Engineer: The target is a PadR family transcriptional regulator from Mogibacterium.
Target sequence: MKNDKLSGNTEMLVLNLLNEKDMYGYEIIATLRQRSENVFDLKTGTLYPLLHQLEKKKYLKAYEQEVGGKRRKYYSITALGRAFVKEKELQWKVYMKAVNQVIDGK
Starting binder sequence: SLEELKEAIREDIEDTAADIQEKLVDIIEELEEEIEENDDDGDGGGEDTIINKIIINILWAIIEFIQNIVDILVSAVLAIQ

Here is the predicted structure of the unmutated complex.
């Protein structure tokens, strides 16, 4: 993701899903794909570097949970991650309101 | 239906790749912790640190290679008539 202006929004989207519940890596991909009606198709090779960076930033942490005899690594948003999401969502709402006002001519 | 079969195969490929990539990241995290512990010493850990950094770069390259394989396989599955 070199100088991709959309990468910051990807962090917000992933963390926002984790704000609803803890998820394992592929679950994040599948949920994002379903929720956006396939507009966002995040690849596993992109997701895991992103999750690694978010862990280093302390926005999330991981734990293992055994389900049906399989161990899966789940990701859980932290208080710092929730604060980041809240600030980013506010910024997005302000931006979208401004865009809509220009489009509506109001 | 054929579409349901394609989707099931796609999900299996992607979930399997994700499991492998996640385990590779676990190894990367262990090596990064080892590097951080040796930085506090500032001594002969330099060679082990260099080796660990090389291994980390290789592991990230493998993660990307797996994604390339997944893209090819998924594209082939979705192209089935």
């Amino acid at each position: 993701m070199k100088n991709d202006k959309l990468s910051g929004n990807t962090e917000m989207l992933v963390l926002n899903l984790l704000n609803e519940k803890d998820m394992y890596g592929y679950e994040i991909i599948a949920t994002l794909r379903q929720r956006s009606e396939n507009v966002f198709d995040l690849k596993t090779g992109t997701l895991y570097p992103l999750l690694h960076q978010l862990e280093k930033k302390k926005y999330l942490k991981a734990y293992e949970q055994e389900v049906g005899g399989k161990r899966r690594k789940y990701y859980s948003i932290t208080a710092l991650g929730r604060a980041f999401v809240k600030e980013k969502e506010l910024q997005w709402k302000v931006y979208m309101k401004a865009v809509n006002q220009v489009i509506d001519g109001k | 239906s054929l579409e349901e079969l394609k989707e099931a195969i796609r999900e299996d490929i992607e979930d399997t790749a994700a499991d492998i990539q996640e385990k590779l990241v676990d190894i990367i995290e262990e090596l990064e912790e080892e590097i951080e512990e040796n930085d506090d010493d500032g001594d002969g850990g330099g060679e082990d640190t260099i080796i660990n950094k090389i291994i980390i770069n290789i592991l990230w390259a493998i993660i990307e290679f797996i994604q390339n394989i997944v893209d090819i396989l998924v594209s082939a599955v979705l192209a089935i008539q």
Structures and binding effects alike are computed here; none of them is an experimental measurement.

The first candidate pairs D26E on the binder's helix 1 with W60L on its helix 2. How does it fare?

Analyst: It is predicted to be strongly damaging, so the parent sequence stays. There, Trp60 lies against the target's Pro49 and His52, while Asp26 forms a salt bridge with Lys73 and sits near the like-charged Glu64. The candidate yields no trustworthy pose. Leucine is smaller and not aromatic, so it probably covers Pro49 and His52 less well, though D26E may share the blame.

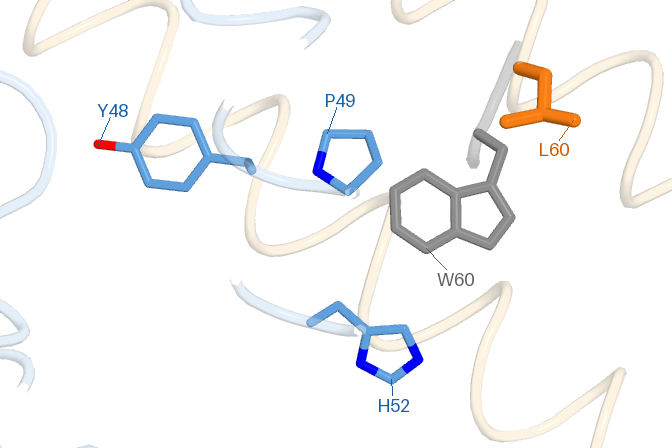
Close-up of W60L, with the old side chain in gray, the new one in orange, and the target's Tyr48, Pro49 and His52 in blue. The close-ups each come from a single predicted structure, whose polar contacts are dashed; a bond that most other predictions lack is treated as absent in the text.

Engineer: Next come E14T and E32K, both on helix 1. What happens?

Analyst: This pair is also predicted to be strongly damaging, and neither replacement is kept. In the parent sequence, Glu14 hydrogen-bonds to and packs against the target's Tyr26 and forms a salt bridge with Arg33; Glu32 hydrogen-bonds to His52. The model finds no reliable placement for the new pair. Threonine has no charge to offer Arg33, a likely handicap.

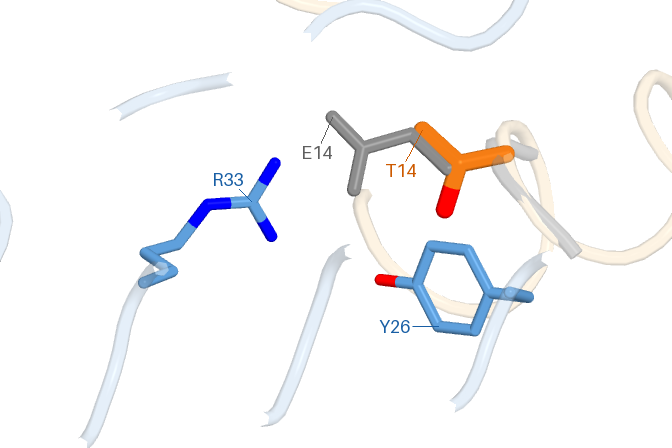
Close-up of E14T laid onto the earlier design's pose, with the target's Tyr26 and Arg33.

Engineer: What if position 14 becomes greasy instead? The candidate is E14L, A18M and E29D, all on helix 1.

Analyst: Damaging, by prediction, though less severely than a strong loss; the parent sequence stands. Ala18 packs on the target's Thr44 and Tyr48, and Glu29 pairs with Lys73 while lying near the like-charged Glu55. No dependable pose shows what replaces those contacts. Leucine cannot pair with Arg33 as Glu14 does, which probably hurts, but the three replacements are not separated.

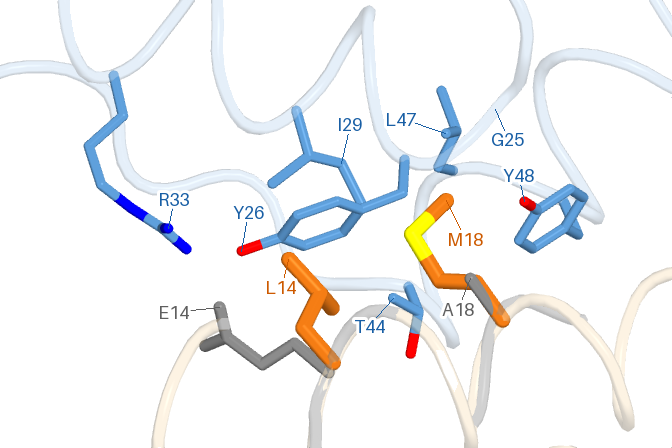
Close-up of E14L and A18M laid onto the earlier design's pose, with target residues including Tyr26, Arg33, Thr44 and Tyr48.

Engineer: Now E11R on helix 1 with Q67I on helix 2?

Analyst: The prediction is strongly damaging, and the parent sequence is unchanged. Glu11 only grazes the target's Tyr26, but Gln67 is busy: it packs on Lys43 and Gly45, and its side chain hydrogen-bonds to Thr44 and to the backbone of Thr44 and Gly45. Isoleucine's side chain cannot form hydrogen bonds, a plausible reason for the loss. The candidate's own pose is too uncertain to confirm it.

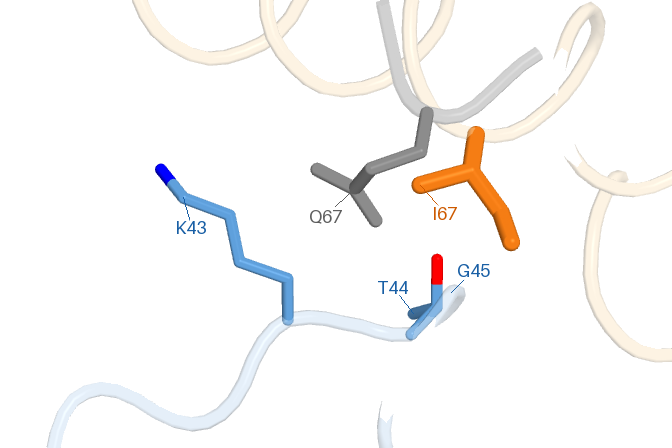
Close-up of Q67I, with the target's Lys43, Thr44 and Gly45.

Engineer: The next candidate has R10M and E22V on helix 1, plus D71E on helix 2. Does it hold up?

Analyst: No; it is predicted to be strongly damaging and is dropped. In the parent sequence, Arg10 packs on the target's Arg33 despite their like charges, Glu22 packs on Tyr48 and Lys73 and hydrogen-bonds to Tyr75, and Asp71 forms a salt bridge with Lys43. Valine has neither charge nor hydrogen-bonding ability in its side chain, so E22V is a reasonable suspect. Without a firm pose, it remains only that.

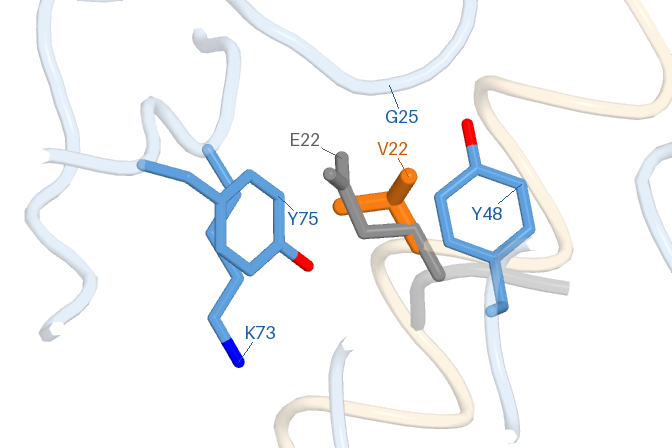
Close-up of E22V, with the target's Gly25, Tyr48, Lys73 and Tyr75.

Engineer: And two arginines on helix 1, Q21R and E29R?

Analyst: Together they are predicted to be strongly damaging, so Gln21 and Glu29 remain. Gln21 hydrogen-bonds to and packs on the target's Thr44, while Glu29 has its salt bridge with Lys73. Arginine at 29 would put like charge opposite that lysine, probably a poor match. The model gives no secure view of either new side chain.

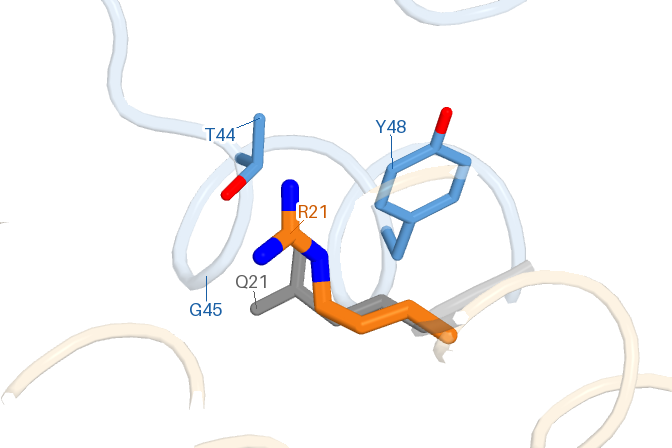
Close-up of Q21R laid onto the earlier design's pose, with the target's Thr44, Gly45 and Tyr48.

Engineer: Consider A18V, E22Q and I28T, again all on helix 1. What is the result?

Analyst: Strongly damaging, according to the prediction; the parent sequence carries on. Ala18 and Glu22 both touch the target's Tyr48, and Glu22 also reaches Lys73 and Tyr75, whereas Ile28 makes only slight contact with His52. Glutamine keeps glutamate's approximate size and polarity but loses the negative charge that suits Lys73. That may matter, although the pose is unreliable and the companions could contribute.

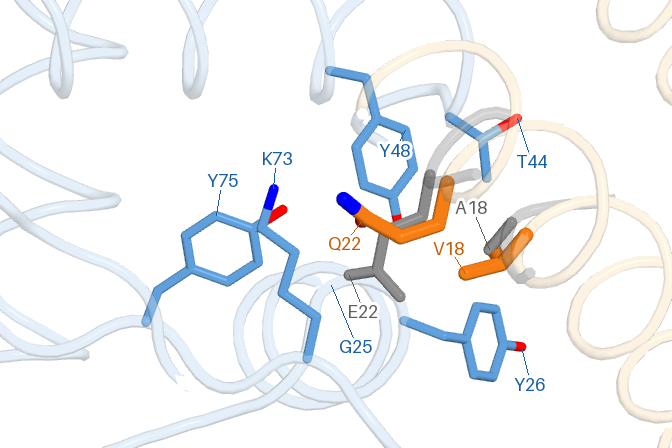
Close-up of E22Q and A18V laid onto the earlier design's pose, with target residues including Tyr26, Thr44, Tyr48, Lys73 and Tyr75.

Engineer: What about E14N, E22R and E29D on helix 1?

Analyst: This candidate is predicted to be strongly damaging, and nothing from it is retained. Position 14 loses the charge that pairs with the target's Arg33, and position 22 becomes positive beside Lys73. Repulsion there is a likely problem. E29D preserves its negative charge, but its effect cannot be separated, and no confident arrangement emerges.

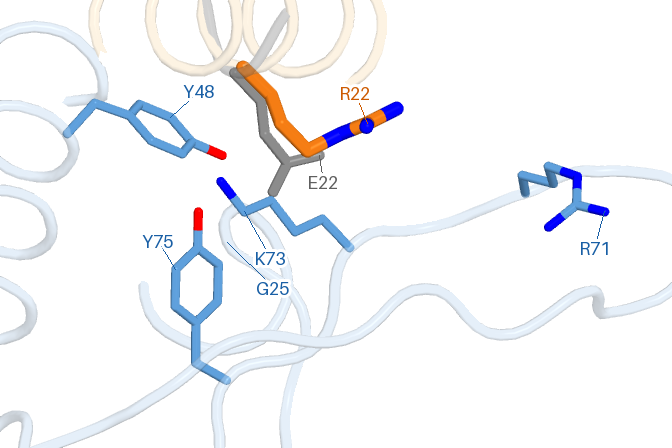
Close-up of E22R laid onto the earlier design's pose, with the target's Gly25, Tyr48, Arg71, Lys73 and Tyr75.

Engineer: E22R appears again, now with E14I on helix 1 and I63V on helix 2. Any different?

Analyst: It too is predicted to be strongly damaging, leaving the parent sequence in place. Ile63 has only marginal contact with the target's Gly45, so the larger known stakes are at 14 and 22. Swapping two acids for a greasy side chain and a positive one probably clashes with a target surface bearing Arg33 and Lys73. The modelled pose is too unsure to assign shares.

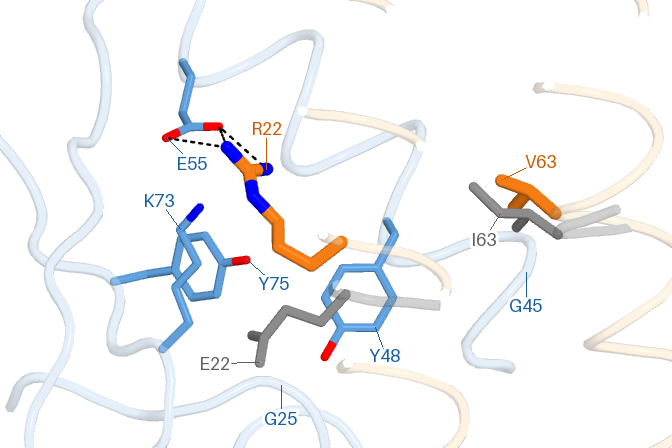
Close-up of E22R and I63V, with target residues including Gly45, Tyr48, Glu55, Lys73 and Tyr75.

Engineer: A milder-looking pair on paper: E14Q on helix 1 and D71E on helix 2. What does the prediction say?

Analyst: Damaging, though not among the severest losses; the parent sequence stays. Glutamine can still hydrogen-bond, but it cannot form Glu14's salt bridge with the target's Arg33, which may explain part of the drop. D71E keeps the charge facing Lys43 on a longer side chain. With no trustworthy pose, neither replacement can be singled out.

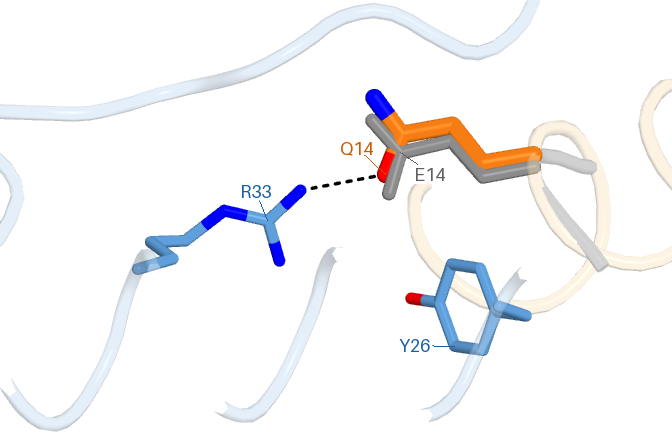
Close-up of E14Q, with the target's Tyr26 and Arg33.

Engineer: Next are neighbors on helix 1, A18S and D19Y. How do they do?

Analyst: The pair is predicted to be strongly advantageous and becomes the new parent sequence. Ser18 still packs on the target's Tyr48 and now hydrogen-bonds to it through both side chain and backbone; its side chain also bonds to Tyr26's backbone. Asp19 gives up its salt bridge with Arg72, while Tyr19 packs across Lys70 and Arg72. An aromatic ring can sit well against such long, positively charged side chains, a likely benefit.

Nearby, Lys23 gains a hydrogen bond to Arg71's backbone, Trp60 reaches Tyr48, and Glu22 exchanges its bond to Tyr75 for one to Lys73's backbone. The two replacements are not tested apart.

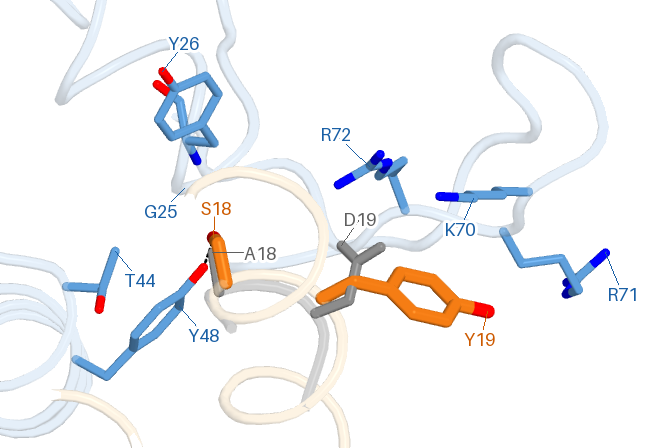
Close-up of A18S and D19Y, with target residues including Tyr26, Tyr48, Lys70, Arg71 and Arg72.

Engineer: On that new parent sequence, what do D26N on helix 1 and Q67E on helix 2 do?

Analyst: They are predicted to be advantageous together, and both are carried forward. Asp26 has a salt bridge with the target's Lys73 but sits near the like-charged Glu64; neutral Asn26 hydrogen-bonds to both. Relief from that repulsion may help. Glu67 still packs on Lys43 and Gly45 and bonds to Gly45's backbone, but loses Gln67's hydrogen bonds to Thr44. Ser18's packing on Tyr48 also fades, so the gain is not uniform.

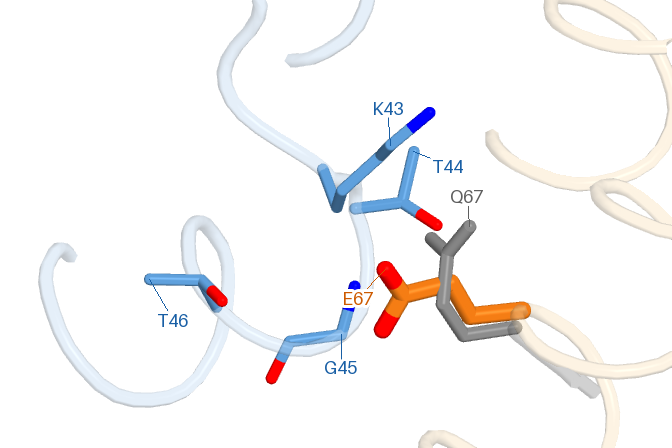
Close-up of Q67E, with the target's Lys43, Thr44, Gly45 and Thr46.

Engineer: Then D15E and I28T, both on helix 1?

Analyst: Strongly damaging, the prediction says, so the parent sequence is kept. Oddly, Glu15 retains Asp15's packing on the target's Tyr26 and its salt bridge with Arg72. Thr28 loses Ile28's slight touch on His52. Elsewhere, Arg10 no longer packs on Arg33, Ser18 loses its bond to Tyr26's backbone, and Glu32 loses a salt bridge with Lys56. Those losses fit the direction, but the contacts do not show which replacement causes them.

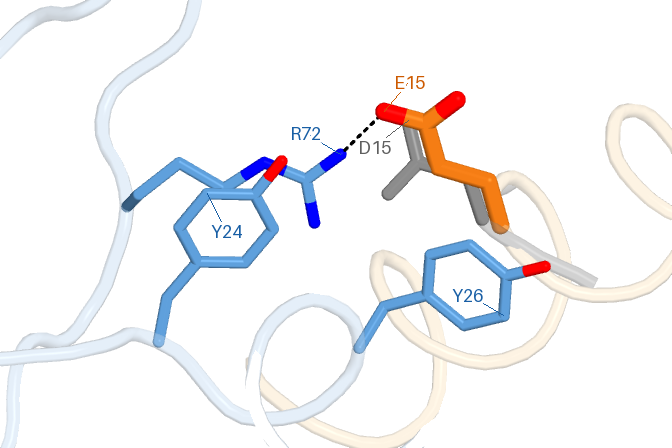
Close-up of D15E, with the target's Tyr24, Tyr26 and Arg72.

Engineer: Position 15 changes again, as D15G, alongside E11N on the same helix. What follows?

Analyst: A strongly damaging effect is predicted, and neither replacement is adopted. Asn11 gains a hydrogen bond to the target's Tyr26, but Gly15 barely meets that tyrosine and has no salt bridge with Arg72. Glycine has no side chain to supply either contact, the likeliest explanation here.

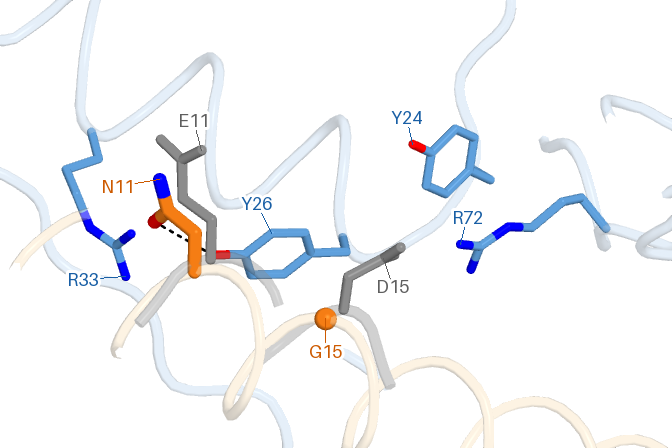
Close-up of D15G and E11N, with the target's Tyr24, Tyr26, Arg33 and Arg72.

Engineer: What about E11D, I27E and E29T, all on helix 1?

Analyst: The trio is predicted to be damaging, though not severely so, and the parent sequence remains. Asp11 hydrogen-bonds to the target's Tyr26, and Glu32 newly packs on His52. Against that, Thr29 loses the salt bridge with Lys73, keeping faint contact with it and His52. Position 27 has no steady target contact before or after. The lost charge pairing may contribute, but the contacts do not settle the cause.

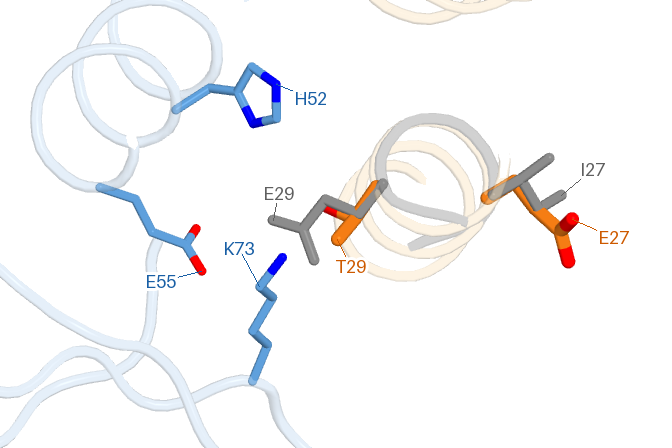
Close-up of E29T and I27E, with the target's His52, Glu55 and Lys73.

Engineer: And E14T, E22R and K23E, also on helix 1?

Analyst: Strongly damaging by prediction; all three are left out. In the current parent sequence, Glu22 packs on the target's Tyr48, Arg72 and Lys73, forms a salt bridge with Arg72 and bonds to Lys73's backbone. Arginine there would face like charges, a probable source of trouble. Lys23's bond to Arg71's backbone is also at stake, but no firm pose reveals its fate.

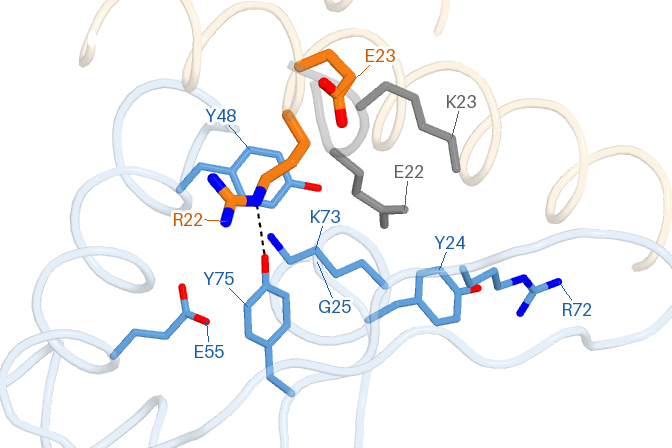
Close-up of E22R and K23E, with target residues including Tyr48, Arg72, Lys73 and Tyr75.

Engineer: E11D returns, with D40E on helix 1 and E64K on helix 2. Where does that land?

Analyst: It is predicted to be advantageous, and all three replacements join the parent sequence. Asp11 hydrogen-bonds to the target's Tyr26, which Glu11 barely meets. Position 40 makes no steady target contact either way, and Lys64 only brushes Gly45. The new polar contact at 11 may help, but the others could act within the binder, so credit stays shared.

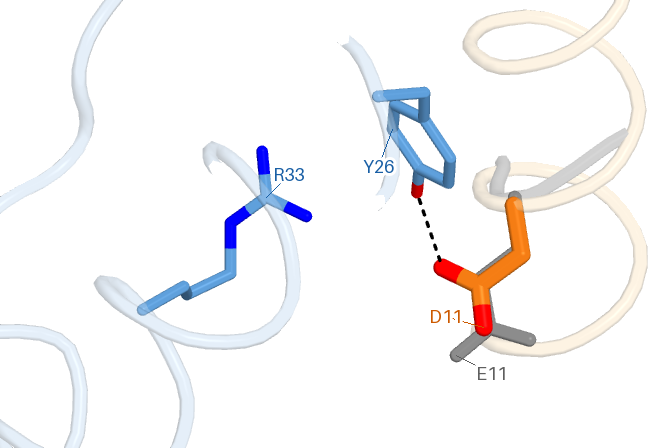
Close-up of E11D, with the target's Tyr26 and Arg33.

Engineer: Now Y19W, E29T and E32D on helix 1. What is predicted?

Analyst: An advantageous effect, so this becomes the parent sequence. Trp19 keeps the packing on the target's Lys70 and Arg72 and adds a side-chain hydrogen bond to Arg71's backbone. Asp32 keeps Glu32's hydrogen bond to His52 and salt bridge with Lys56, and now packs on His52, as does Ile28. Thr29 gives up the salt bridge with Lys73 but also removes a like charge near Glu55. Tryptophan's larger aromatic surface may contribute, without proving that Y19W drives the gain.

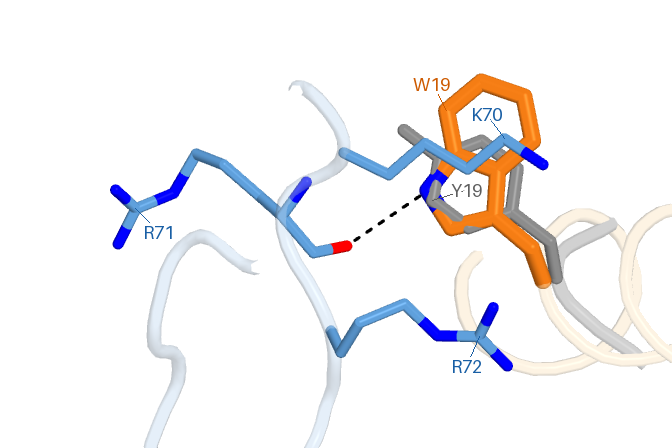
Close-up of Y19W, with the target's Lys70, Arg71 and Arg72.

Engineer: Which sequence is best overall?

Analyst: This last parent sequence, predicted to bind far more strongly than the start. It carries D11, S18, W19, N26, T29, D32, E40, K64 and E67.
Final binder sequence: SLEELKEAIRDDIEDTASWIQEKLVNIITELDEEIEENDEDGDGGGEDTIINKIIINILWAIIKFIENIVDILVSAVLAIQ

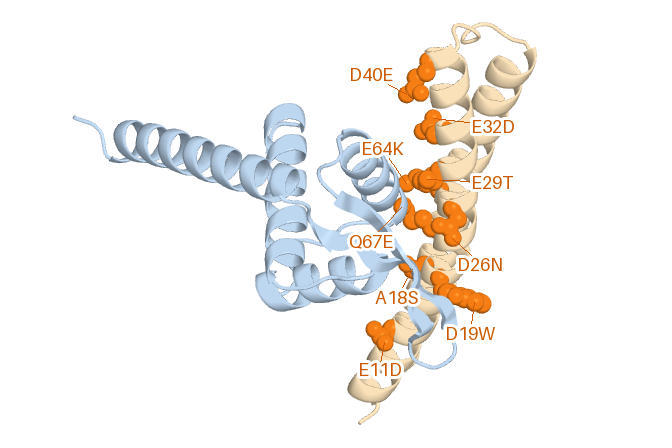
The whole final complex, with the target in pale blue, the binder in pale orange, and side chains that differ from the start as orange spheres.

Engineer: So what does this target want from a binder?

Analyst: The predictions favor a helix 1 with well-placed acids. Glutamate at 14 serves Tyr26 and Arg33, and glutamate at 22 serves Arg72 and Lys73; every neutral or positive substitute tried there sits in a losing candidate, always with companions. Aspartate at 15 is worth keeping: both glutamate and glycine accompany strong losses.

Position 18 favors small, polar serine over the bulkier methionine or valine, and 19 favors an aromatic side chain across Lys70 and Arg72. At 26, asparagine suits the mixed charges of Glu64 and Lys73. At 32, a short acid suits His52 and Lys56, while lysine appears in a loss.

On helix 2, the predictions favor keeping Trp60 against Tyr48, Pro49 and His52, a polar or acidic side chain at 67 near Lys43 and Gly45, and Asp71 for Lys43.

Avoid positive charge at 22 and greasy side chains at 14 or 67. Some lessons stay open: E11D and E29T each appear in both losing and winning company, so their value may depend on their partners. Because replacements arrive together throughout, these are preferences to test singly, not settled rules.